# Mutating an antibody against a Novosphingobium COG3650 protein

The target is a COG3650 family protein from Novosphingobium, or possibly one domain of it: MPGDAADHRPWNGITAQETVHFMGTEPFWNGTVGPRGLTYATPGDEKGETAPVTRFAGRGGVSFSGVLSDKPTTLVVTPGECSDGMSDARYPFIVTLRIGETTLKGCGWTDREPRSRTGG

The starting antibody Fv, numbered sequentially along each of its VH and VL chains, is: VH: EVQLQQSGAEIVRSGASVKLSCAASGFDLDDFPIHWVKQRPEQGLEWIGWIIPKYKQTAYAPKFQGKATMTADTSSNTAYLQLSRLTSEDTAVYFCNGSQYDENIEKKVYWGQGTTLTVSS VL: DVLMTQTPLSLPVSLGDQASISCRSSQSLRFAFFINLLEWYLQKPGQSPKLLIYKASNRASGVPDRFSGSGSGTDFTLKISRVEAEDLGVYYCFQIYSTPFTFGGGTKLEIK

The predicted pose of the binder on its target:
């Protein structure tokens, strides 16, 4: 994770109490992660699957580790302007989700750091 | 120019297997979802499945589970559809298409010309 | 599976008429609260299908503005404001919301 090598403090752009909303396109997926765990959903399974996670805050972002569908799962959230590739929405976070051998890239936001859509 | 060139017509015996190809030019197959679509004579369009090489993901319509196998070869920039245990129900035109949103958030869909498969007894 | 019900099956028109085709899905196609994952295709005889509309209402490049798509959630409509001869063929709606992706049954637009 990127960061200041002399700064040993965890990145705090997303607190442990905050919920990160995330989504990706083609394939389509969405969910949330935070104190209530990680929920991973798809359009055909909107309730999704929820799993407990262990949070780790590094210098350049936060990661969440757990198990979805019996596969090791890691979700990494880093700051950066993100586009979903299908709309003019802009997102403050980049999300990388690995479930087993599958890696998906998408975007994230929080209530404190919302996405924007209107006017690009 | 983006093109998907499909392999030529096939006549194959009932019970055998066939492997149809869909060669991409003008774009990198690894970055595109590739769909396969079946159309029986005088009938509508039927989705077989898709392959997303970047994410190592496939999904098949239930009717084609065990019948169809989709693969992609990034070195030859070609997607493949293998159909096994052929019956007369497999006689159809098979299309591939690739799609993505461009930098202007416009969807582009590129269809192959279709491959006619005839299954003989 | 998402069932796509398309009506009518056949739509006879005179050139210059307005045409309207309906597509209903068995569940909402709305992703991320604002993206409707519904497409419209036209297949002319002997040809591959051609994308007309994506995200329910966005015209694909090169598609004349007499084509318009509308609707959200489960109910979608394709309209042709003034039918021309090159518009004849079979129209399909297609959902890319949930695998297995599914086509509607098709609507044949033909001359009376």

All structures and changes in binding here come from prediction, not experiment.

## 1. What do VH Lys56→Asn and VH Gln57→Phe do together?

Result: Predicted affinity is higher, and this mutant becomes the template for further mutations.

In CDR-H2, VH Lys56 has no lasting contact and VH Gln57 only grazes target Pro27. The new asparagine hydrogen-bonds to the backbone of target Glu101 and, through its own backbone, to target Thr102. The phenylalanine rests against target Pro27 and Thr102, and aromatic rings generally pair well with proline. Either mutation could supply the gain.

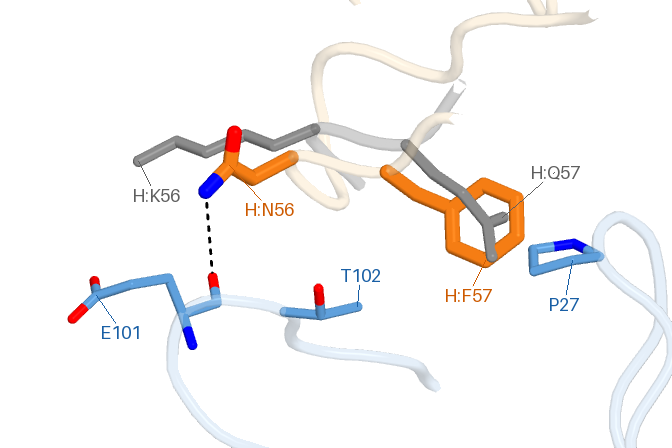
VH Lys56→Asn and Gln57→Phe, with old side chains gray, new ones orange, and target Pro27, Glu101 and Thr102 blue. These views use one predicted model apiece and draw its polar contacts as dashes; the text follows the consensus of the predictions, so the two can differ.

## 2. How do VH Ile52→Phe, Tyr55→Ile and Phe57→Leu fare?

Result: The mutant badly underperforms the template in silico.

All three original CDR-H2 residues touch target Pro27, with VH Tyr55 also covering target Thr103 and Leu104. Reshaping them at once may spoil the fit around the proline, but the mutant cannot be placed reliably on the target.

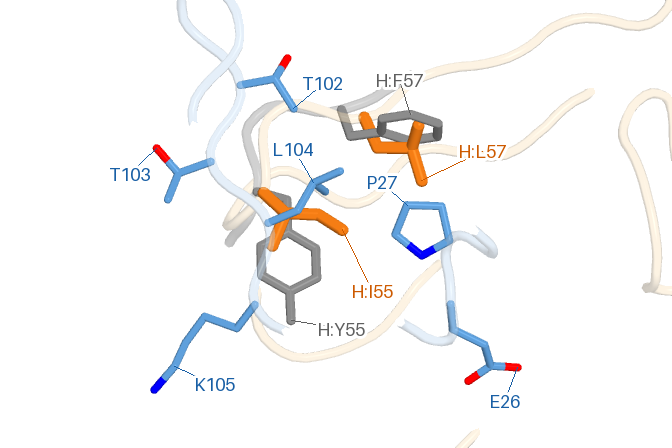
VH Tyr55→Ile and Phe57→Leu, overlaid on the template's pose near target Pro27 and Thr102 to Lys105.

## 3. What about VH Ile52→Trp with VL Ser98→Thr?

Result: The pair is predicted to impair binding severely.

In the template, VH Ile52 meets target Pro27, while VL Ser98 in CDR-L3 touches target Pro43 and hydrogen-bonds to its backbone. Both replacements add bulk, so crowding is plausible, though the mutant's modelled structure is too uncertain to show it.

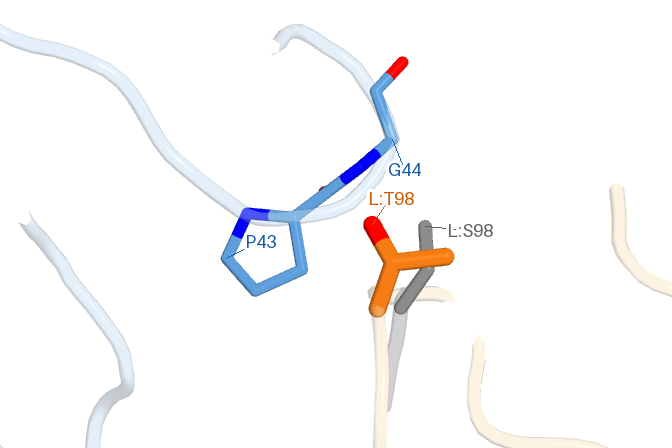
VL Ser98→Thr, overlaid on the template's pose beside target Pro43 and Gly44.

## 4. What follows from VH Phe57→Gln and VL Phe34→Gly?

Result: The modelled interaction gets much weaker.

VH Gln57 keeps contact with target Thr102 but gives up Pro27, and neighbouring VH Asn56 loses both hydrogen bonds. In CDR-L1, glycine removes the ring that lies against target Ser87 and Arg117. The VH ring may help position its neighbour, but the two mutations' effects cannot be separated.

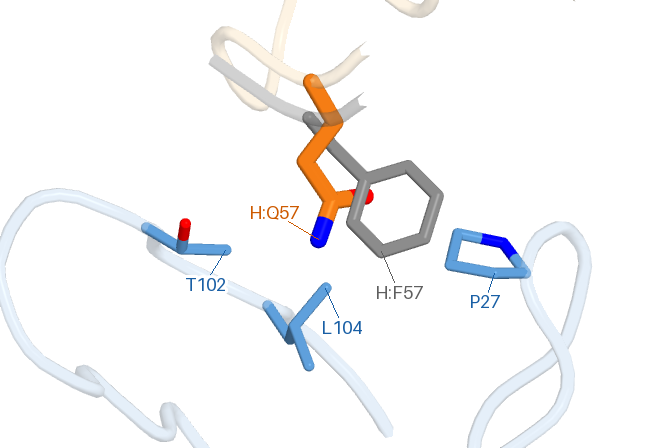
VH Phe57→Gln with target Pro27, Thr102 and Leu104.

## 5. How does VL Gln27→His compare?

Result: Predicted affinity is about the same, so the template stays.

This CDR-L1 position trades a glancing contact with target Gly44 for one with target Glu46. It seems too peripheral for the swap to matter.

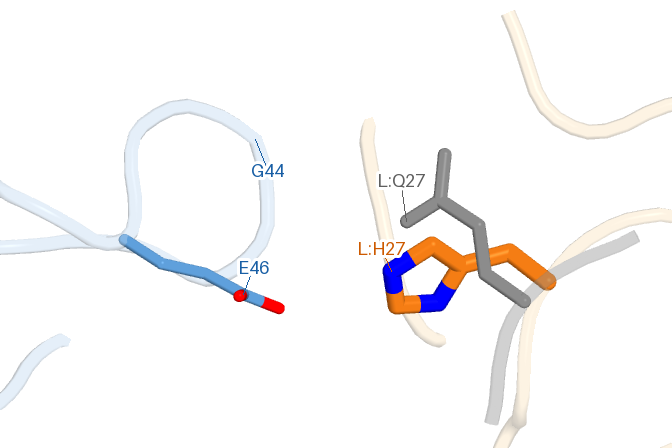
VL Gln27→His near target Gly44 and Glu46.

## 6. What happens with VH Phe57→Leu, Gln100→His and Ile105→Asn?

Result: The combination is predicted to destabilize the complex greatly.

In the template's CDR-H3, VH Gln100 brushes target Glu26 and VH Ile105 sits against target Met86 and Ser87. No dependable binding mode emerges for the mutant. Polar asparagine may suit the methionine poorly, and leucine lacks the flat face that VH Phe57 offers target Pro27.

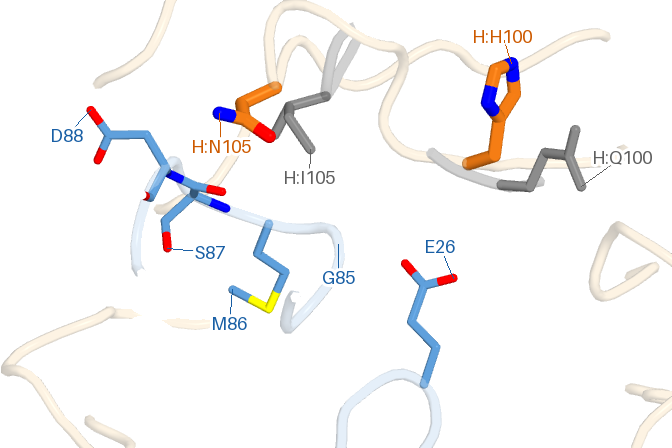
VH Ile105→Asn and Gln100→His with target Glu26 and Gly85 to Asp88.

## 7. What does VH Tyr55→Arg do?

Result: The mutant roughly matches the template in silico and is not kept.

Tyrosine's packing against target Pro27, Thr103 and Leu104 gives way to a hydrogen bond between the arginine's backbone and that of Thr103. VL Ser98 also stops packing against target Pro43. The backbone bond may offset these losses.

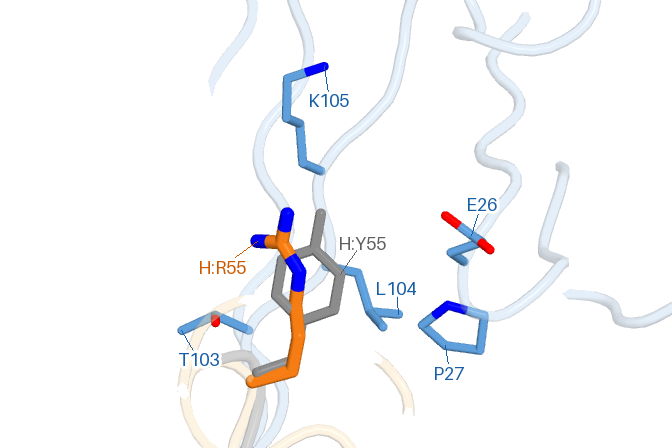
VH Tyr55→Arg beside target Pro27, Thr103 and Leu104.

## 8. What is the effect of VL Phe31→Trp?

Result: This mutation is predicted to improve binding and joins the template.

The CDR-L1 phenylalanine contacts target Met23, Phe28 and Pro43. Tryptophan keeps the first two and exchanges Pro43 for target Thr25 and Asp84, probably because its larger ring spans more of this partly nonpolar surface. Nearby, VL Phe33 gains target Ala89, while VL Phe34 loses target Arg117.

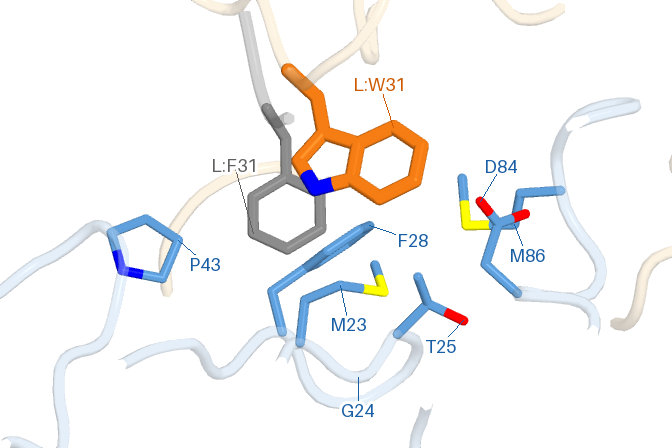
VL Phe31→Trp among target Met23, Thr25, Phe28, Pro43 and Asp84.

## 9. How do VH Pro33→Trp, VH Tyr55→Phe and VL Leu37→Lys perform?

Result: Predicted affinity is far lower.

In the template, VH Pro33 in CDR-H1 skims target Glu26, VH Tyr55 lies along target Pro27 and Thr103 to Lys105, and VL Leu37 in CDR-L1 meets target Phe28. The mutant's placement is unreliable, but a charge beside that phenylalanine and a bulky ring replacing proline are both suspects.

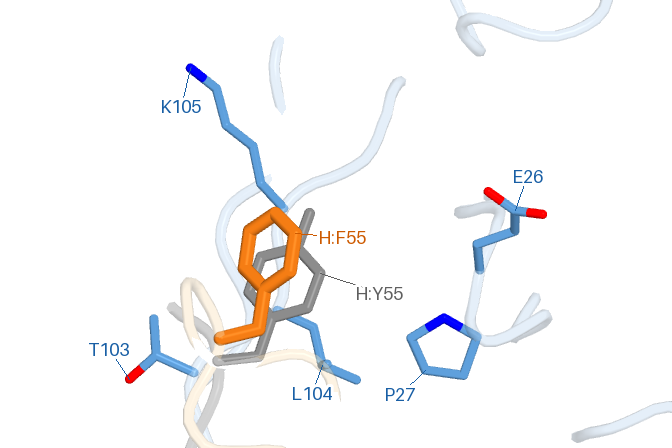
VH Tyr55→Phe, overlaid on the template's pose near target Pro27 and Thr103 to Lys105.

## 10. What comes of VH Glu106→Gly?

Result: The modelled interaction weakens sharply.

Contacts do not explain this: the CDR-H3 glutamate has no persistent target partner, and the mutant yields no trustworthy complex. Glycine might loosen the loop between two residues that do reach the target, VH Ile105 and Lys107.

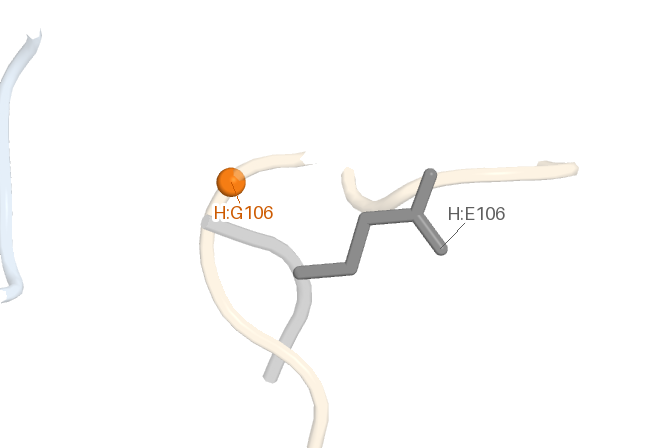
VH Glu106→Gly, with no target residue close enough to draw.

## 11. And VL Phe34→Gly on its own?

Result: Predicted binding is essentially unchanged, and the template keeps phenylalanine.

With VL Trp31 in place, neither residue at VL position 34 holds a target contact. This points toward VH Phe57→Gln as the costly mutation in mutant 4, although the VL ring does touch the target in that earlier template.

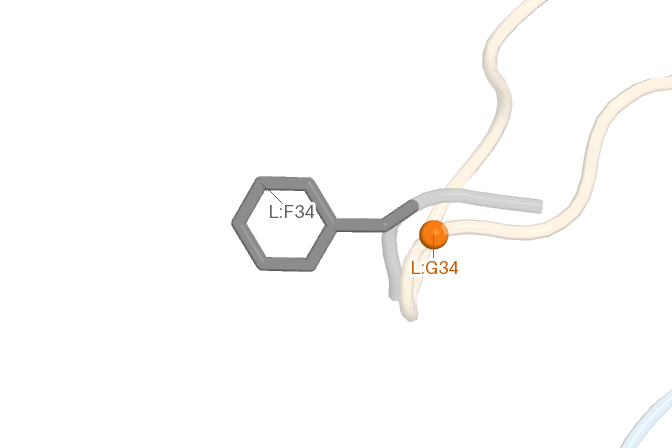
VL Phe34→Gly, with no target residue within drawing range.

## 12. What about VH Gln100→His, VH Lys107→Arg and VL Ile35→His?

Result: The trio is predicted to stabilize the complex, and all three enter the template.

VH Arg107 preserves lysine's salt bridge to target Glu26, which VH His100 now lightly touches. In CDR-L1, VL His35 drops isoleucine's faint contacts with target Met86 and Ser87. VL Phe34 gains target Met23 and Thr25, while VL Trp31 loses Met23 and gains target Thr42. Arginine's broader charged group or this repacking could help, but no mutation can be singled out.

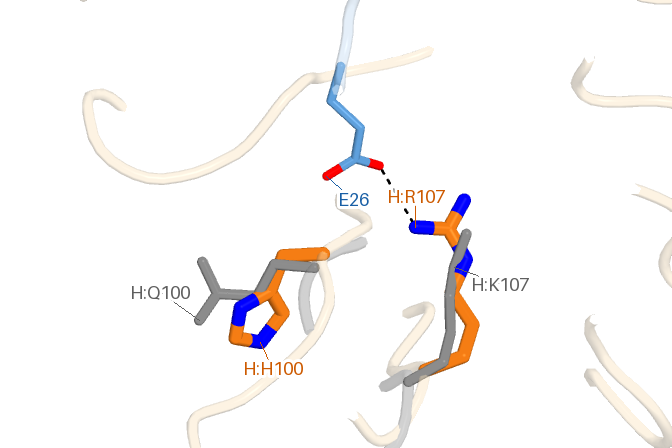
VH Lys107→Arg and Gln100→His around target Glu26.

## 13. Where do VH Ile105→Asn, VL Trp31→Thr and VL Lys55→Phe lead?

Result: In silico, the mutant underperforms by a wide margin.

VH Ile105 covers target Met86 to Asp88, and VL Trp31 now spans target Phe28 to Asn30, Ala41 to Pro43, and Glu46. VL Lys55 in CDR-L2 hydrogen-bonds to the backbone of target Met86. Threonine is probably too small to replace the tryptophan, and a phenylalanine side chain cannot make lysine's bond. Without a credible mutant structure, the cause remains open.

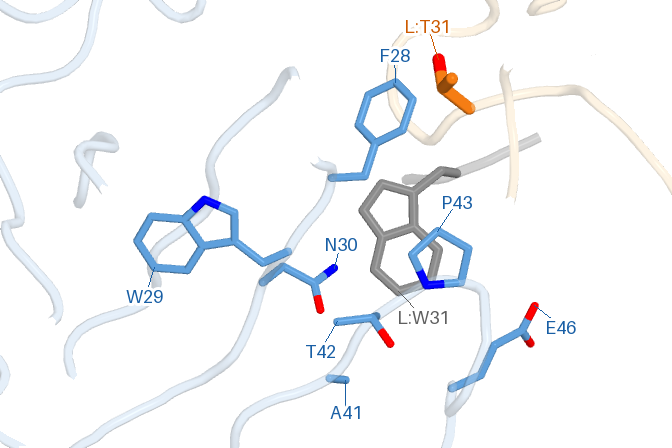
VL Trp31→Thr, overlaid on the template's pose near target Phe28 to Asn30 and Ala41 to Pro43.

## 14. What do VH Tyr55→Ile, VH Phe57→Tyr and VL Thr99→Leu bring?

Result: Predicted affinity is lower, so the template stands.

VH Ile55 retains target Pro27 and Thr103, including the backbone hydrogen bond to Thr103, but loses target Leu104 and Lys105. VH Tyr57 keeps phenylalanine's partners, and VL position 99 in CDR-L3 has no stable contact either way. The lost packing may matter, yet arginine is tolerated at VH position 55, so the other mutations may contribute.

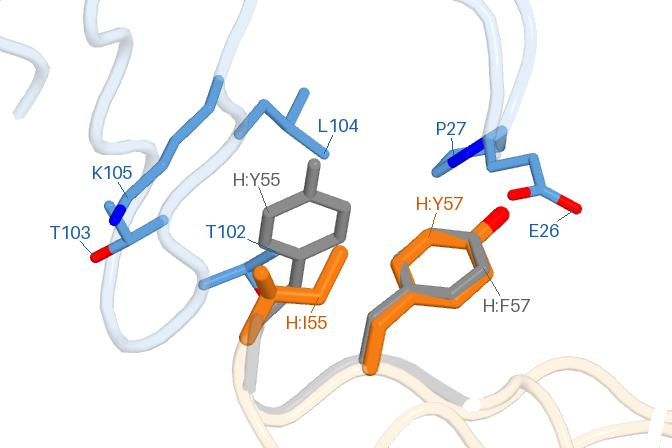
VH Tyr55→Ile and Phe57→Tyr with target Pro27 and Thr102 to Lys105.

## What this target wants from a binder

The best design is mutant 12, with predicted affinity far above the starting antibody's. It carries VH Lys56→Asn, Gln57→Phe, Gln100→His and Lys107→Arg, plus VL Phe31→Trp and Ile35→His.

Its sequence is: VH: EVQLQQSGAEIVRSGASVKLSCAASGFDLDDFPIHWVKQRPEQGLEWIGWIIPKYNFTAYAPKFQGKATMTADTSSNTAYLQLSRLTSEDTAVYFCNGSHYDENIERKVYWGQGTTLTVSS VL: DVLMTQTPLSLPVSLGDQASISCRSSQSLRWAFFHNLLEWYLQKPGQSPKLLIYKASNRASGVPDRFSGSGSGTDFTLKISRVEAEDLGVYYCFQIYSTPFTFGGGTKLEIK

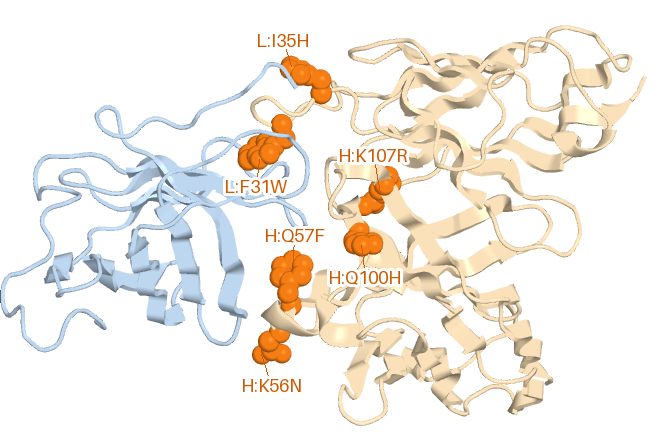
The final complex, with the target pale blue, the binder pale orange and the mutated side chains as orange spheres.

The predictions favor aromatic rings around target Pro27, supplied by VH Trp50, Tyr55 and Phe57, although arginine can replace the tyrosine. Beside them, polar VH Asn56 hydrogen-bonds to target Glu101 and Thr102. Target Glu26 pairs with a positive charge at VH position 107. Target Met86 takes nonpolar packing from VH Tyr101 and Ile105, and a hydrogen bond to its backbone from VL Lys55.

Around target Phe28, the models favor large hydrophobic side chains: VL Trp31, Phe34 and Leu37. The tryptophan is the only gain traced to a single mutation. VL Phe33 extends the interface to target Ser87, Arg115 and Arg117, and VL Tyr97 engages target Pro43 and Glu46.

The predictions disfavor glycine at VH position 106, despite its lack of contacts. Other warnings come only from combined mutations and are less certain: aromatic bulk at VH position 52, losing the ring at VH position 57, asparagine at VH position 105, a small residue at VL position 31, and a charge at VL position 37.